Side-chain changes in a minibinder designed against ribosomal protein S11

Target, 30S ribosomal protein S11 from Galdieria: MSLSNLSQIAKTAVAHVLATSNNTFVTVTTPKGKVMKIFSAGLVGFKKCRRGTSLAGFTVGYEAGKVVKDRGYSLIEVRLKGFGVGRESAIQGLNRAGLNIVGFYDVTPVPHNGSRPPKARRL

Starting design, a 64-residue minibinder: DDDDDDDDDLVALFEELFEIDPNFRRKYLKEYKAFLKTGNKKAFVKFFKKKSKFALEIFEAVLQ

The site centred on a target sheet carrying H16, L18, T20, F25, T27, I38 and K81, bordered by loop residues N22 and V35 and helical residues L43 and K48. The binder met it with helices 1 and 4. All structures were modelled, so every binding effect is a prediction rather than a measurement. Each step was made on the baseline, the best design up to that point. Residues belong to the binder unless assigned to the target.

The first step, Y28F, removed a hydroxyl from a helix 2 tyrosine that had no steady target contact. The predicted binding outcome, relative to the starting design, was a loss. The variant could not be placed on the target with confidence, leaving the cause unclear.

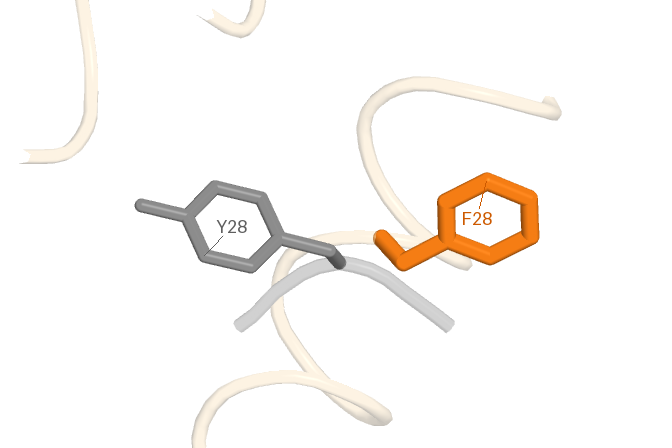
Y28F, with no target residue nearby; close-ups show old side chains in gray, new ones in orange and target residues in blue. In every panel, a dashed line is a polar contact in that particular model; the text follows the consensus of the predictions, so the two can differ.

I20Q replaced a helix 1 isoleucine that rested against target H16 and T27. Predicted binding was diminished. Q20 kept only H16, and the binder shifted, losing the contacts of E57, I58 and E60 while forming others through E16 and A61. A polar amide probably suited this patch less than a branched hydrocarbon.

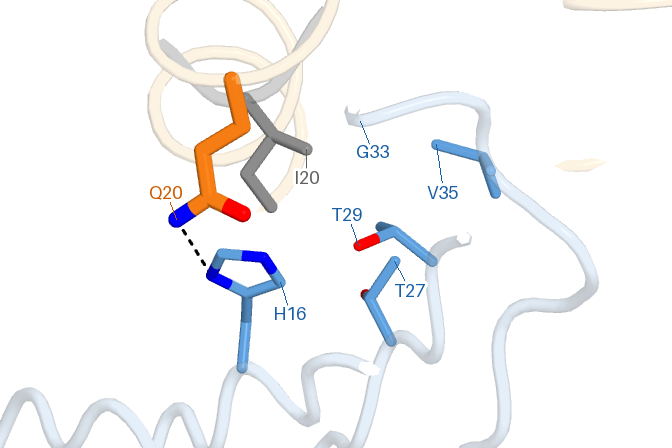
I20Q beside target H16 and T27.

The next step paired I20Q with D9V. D9, in helix 1, had hydrogen-bonded to target T20 and lain against target F25. The pair was predicted to underperform the baseline by a wide margin, and no reliable pose emerged. Since I20Q alone cost less, valine apparently added to the damage, perhaps because its side chain cannot hydrogen-bond.

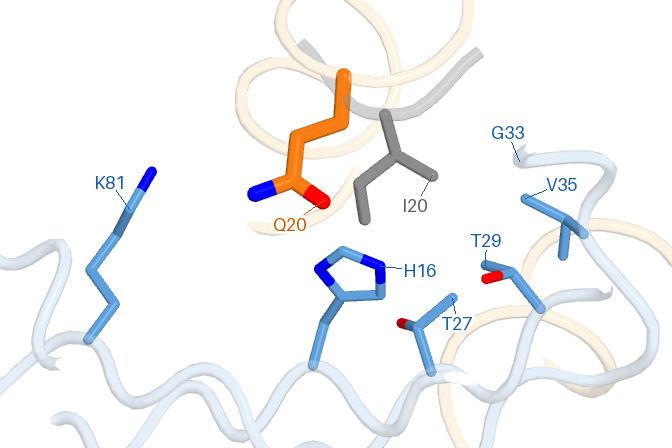
I20Q near target H16 and T27, with the variant laid onto the earlier pose.

F54M altered a helix 4 ring that only grazed target V35 and M36. The computed outcome against the baseline was a wash. M54 settled onto target V35 and D4 formed a salt bridge with target K119, but I20, E57 and E60 lost contacts, which may have offset these additions.

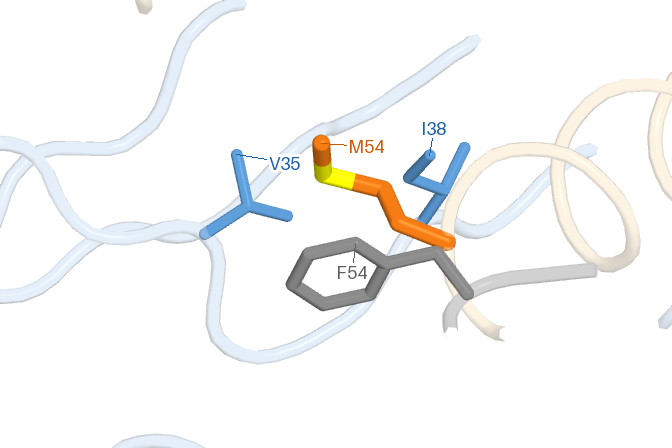
F54M near target V35 and I38, with the old binder laid onto the new pose.

F54L changed the same ring, together with E60K at a glutamate lying against target L43. Predicted binding was enhanced, and the double mutant became the baseline. L54 packed against target V35, while K60 drew back from target L43 and Q64 took up that contact. L17, I20 and E57 lost contacts with target I38, T27 and K37, respectively. Leucine may have fitted the nonpolar V35 well, but neither change was tested alone.

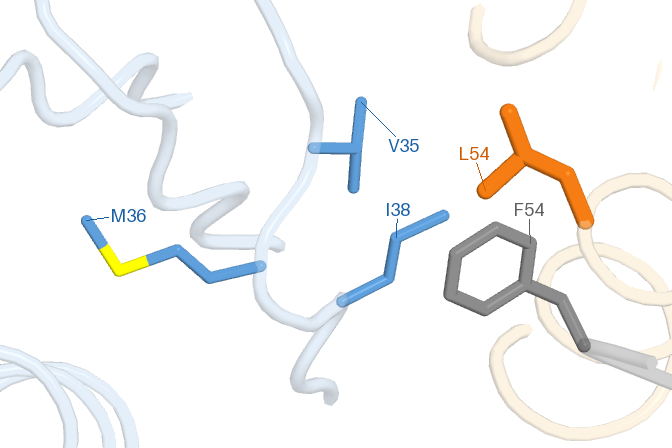
F54L beside target V35, M36 and I38.

L17V shortened a helix 1 side chain that now just brushed target V35. It outperformed the baseline in the prediction and was carried forward. V17 made only slight contact, with target I38, but D9 packed against target T20, E16 formed a salt bridge with target K81, and I20 regained target T27. The smaller residue may have let helix 1 seat better on the sheet.

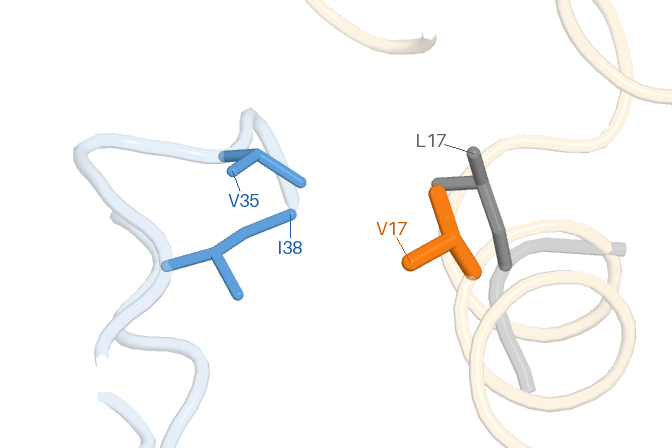
L17V near target V35 and I38.

I58L rearranged a helix 4 side chain by then in marginal contact with target I38. The predicted outcome was a large loss. L58 actually packed more fully against target I38, so the contacts did not explain the result.

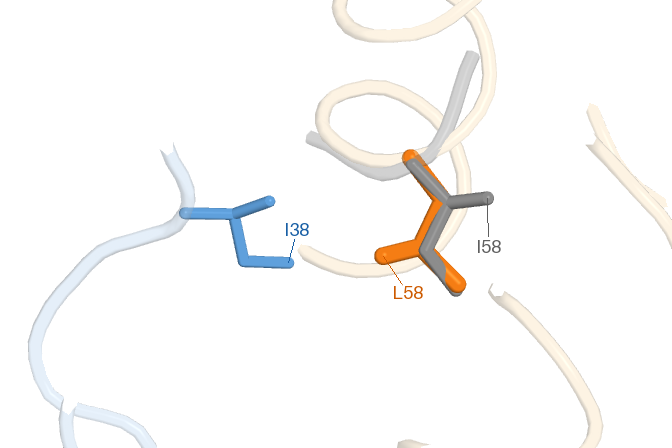
I58L beside target I38.

D9N and V17T were introduced together. D9 had engaged target T20 and F25, and V17 had skimmed target I38. Modelled binding was diminished. N9 kept both partners and added a hydrogen bond to target N22, which D5 no longer touched. T17 remained peripheral, and L13 reached target I38. Either the lost charge or the hydroxyl introduced near a nonpolar patch could have been responsible.

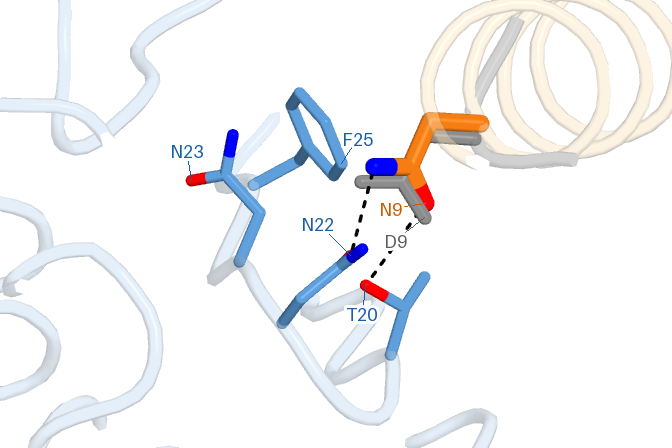
D9N among target T20, N22, N23 and F25.

L13A truncated a helix 1 leucine packed against target L18 and F25. It was predicted to fall far below the baseline. A13 scarcely reached target F25, and the binder moved. New contacts formed, but D5, D6 and D9 lost their links to target N22, K48 and T20. Leucine probably anchored the helix by covering this hydrophobic patch.

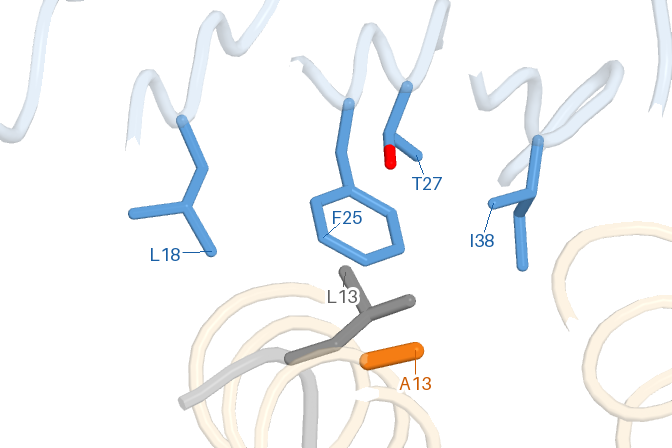
L13A facing target L18, F25, T27 and I38.

L36E put a charge on helix 2, at a position with no lasting target contact. The computed outcome was a loss. E36 also stayed clear of the target, so any effect was presumably indirect, perhaps through the binder's fold.

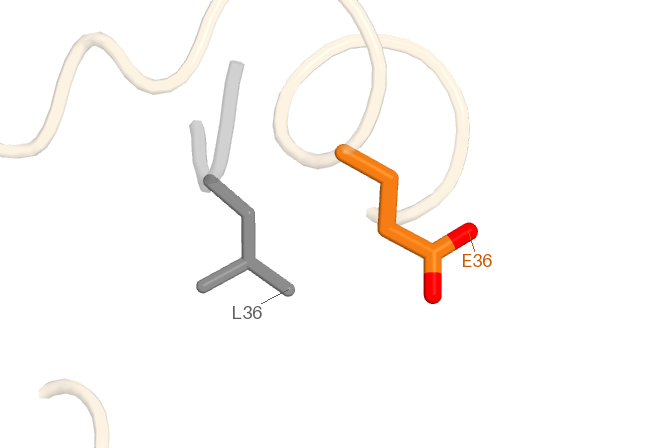
L36E, with no target residue nearby and the old binder laid onto the new pose.

E16V replaced the helix 1 glutamate that formed a salt bridge with target K81. Predicted binding was enhanced, and this variant became the baseline. V16 packed against target L18 and K81, while A12 reached target L18 and I20 reached target T29. Extending the hydrophobic face was apparently worth more than the ion pair, especially as E19 still paired with that lysine.

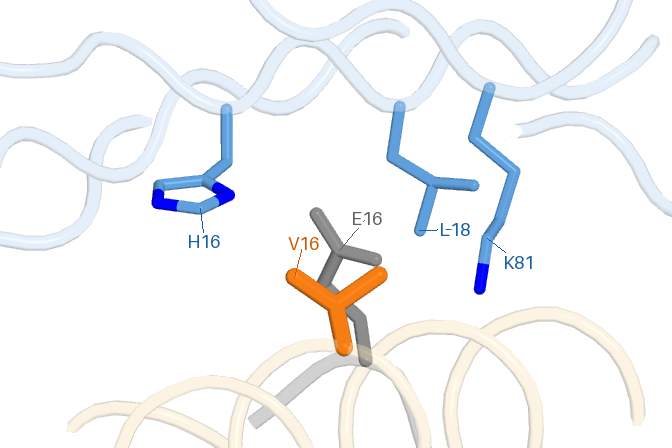
E16V beside target H16, L18 and K81.

Y28F was then combined with K33E, both at helix 2 positions without persistent target contacts. The pair underperformed the baseline in predicted binding. Neither new residue engaged the target. Y28F had been unfavorable on the starting design, but its share of this loss could not be separated.

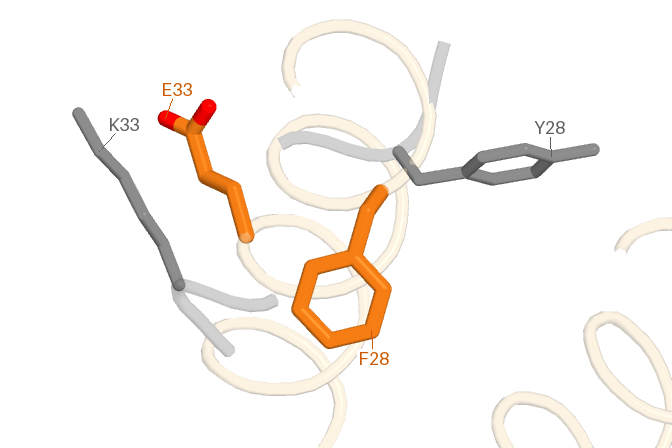
Y28F and K33E, with no target residue nearby and the old binder laid onto the new pose.

E31A removed another helix 2 charge that lay off the interface. The predicted outcome was a loss. A31 made no steady contact either, and the interface offered no explanation.

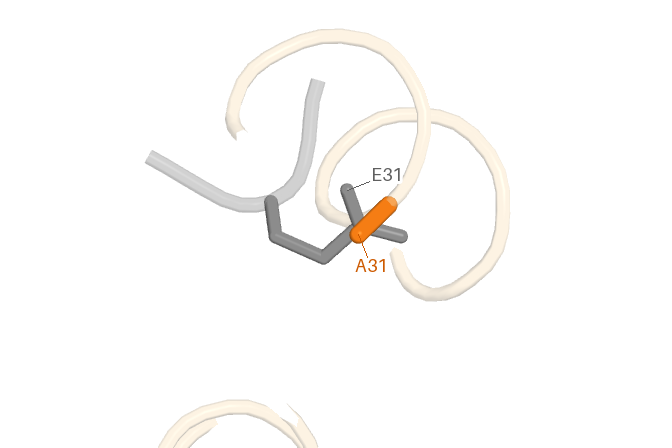
E31A, with no target residue nearby and the old binder laid onto the new pose.

L13I changed the branching of the leucine that now spanned target L18, F25 and I38. Computed binding was greatly diminished. I13 retained only target L18. Taken with L13A, this suggested that the patch needed the reach and shape of leucine, and that hydrophobicity alone was insufficient.

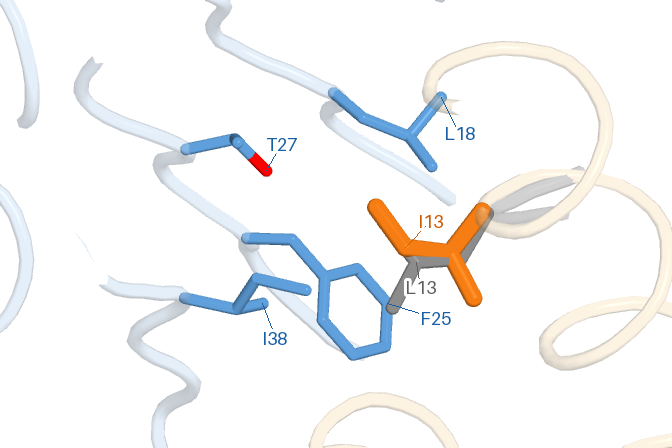
L13I facing target L18, F25, T27 and I38.

D5W placed a large ring where a helix 1 aspartate rested on target N22. It trailed the baseline widely in the prediction. No dependable pose was found. Tryptophan may have been too bulky for this polar edge, although that could not be checked.

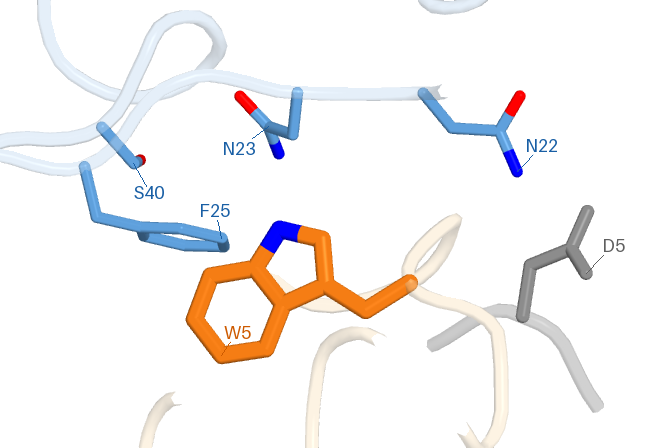
D5W near target N22, N23, F25 and S40.

E19D shortened the remaining acidic partner of target K81. The predicted outcome was a wash, and the baseline was kept. D19 hardly reached the lysine, which suggested that this salt bridge contributed little.

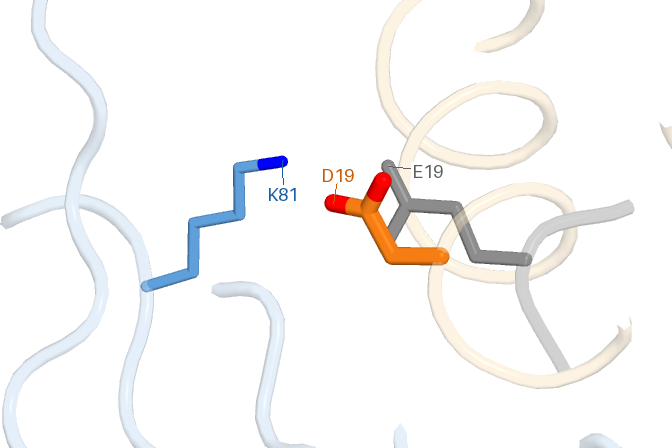
E19D beside target K81.

E57R reversed the charge of a helix 4 residue that hydrogen-bonded to the backbone of target I38. Modelled binding was diminished. R57 bonded to the backbone of target M36 instead. The original bond was lost, and a positive charge near target K37 was probably unfavorable.

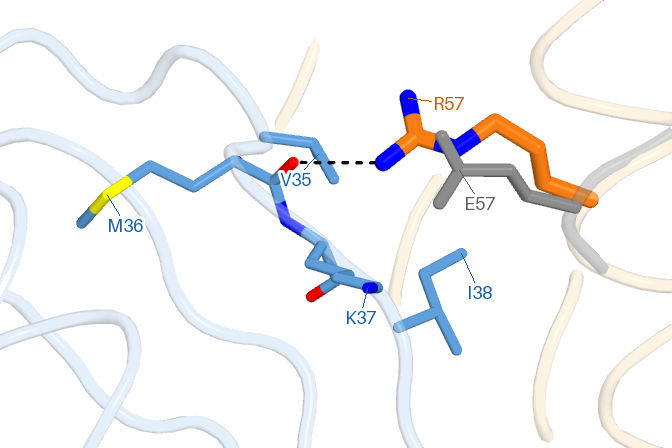
E57R beside target M36, K37 and I38.

I58A cut back the isoleucine that lightly touched target I38. It was predicted to underperform the baseline severely. A58 remained in slight contact, and E57 packed against target I38. Because both leucine and alanine fared badly, the shape of isoleucine may have mattered for packing within the binder.

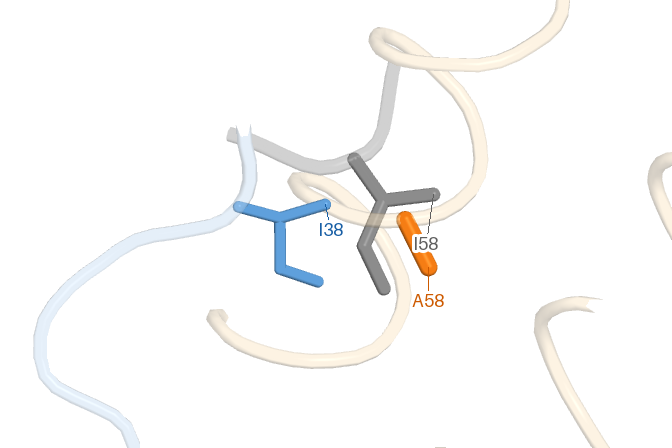
I58A beside target I38.

E57K substituted lysine for the glutamate bonded to the backbone of target I38. The predicted outcome was a loss. K57 merely grazed target M36 and I38. As with arginine, the likely costs were the missing bond and like charges brought together.

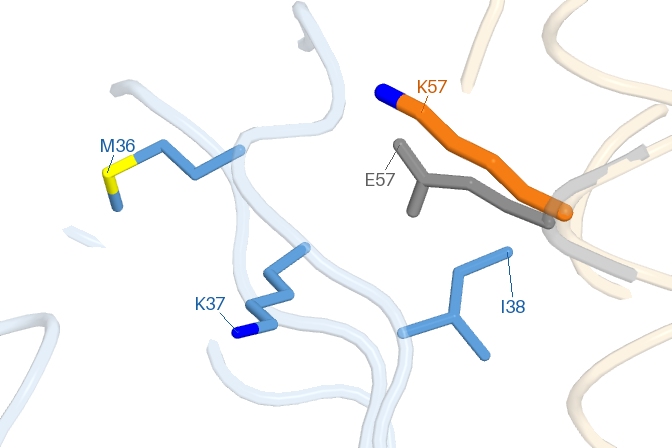
E57K beside target M36, K37 and I38.

The best design overall carried E16V, L17V, F54L and E60K. Its predicted binding was far better than that of the start, and its interface was modelled with confidence.

Final sequence: DDDDDDDDDLVALFEVVFEIDPNFRRKYLKEYKAFLKTGNKKAFVKFFKKKSKLALEIFKAVLQ

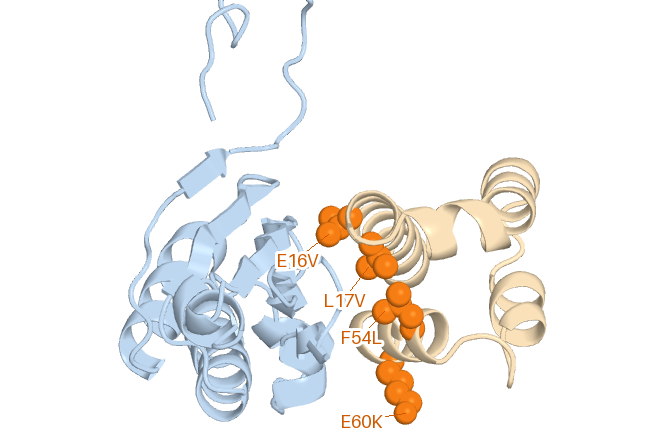
The final complex, with the target in pale blue, the binder in pale orange and changed side chains as orange spheres.

The predictions favored a hydrophobic face on helix 1: leucine at 13 over target L18, F25 and I38, valine at 16 against target L18 and K81, isoleucine at 20 on target H16, T27 and T29, and a compact valine at 17. Along the edge, aspartates at 5, 6 and 9 met target N22, K48 and T20, while position 19 accepted either acid. On helix 4, the models favored isoleucine at 58, glutamate at 57 for the target backbone, and leucine at 54 on target V35, the last tested only alongside K60. A61 and Q64 added backbone hydrogen bonds to target S40 and R51. The predictions argued against shrinking or reshaping 13 and 58, glutamine at 20, a bulky ring at 5 and positive charge at 57. Helix 2 was also best left alone, since every variant altered there was predicted to bind less well despite its distance from the site.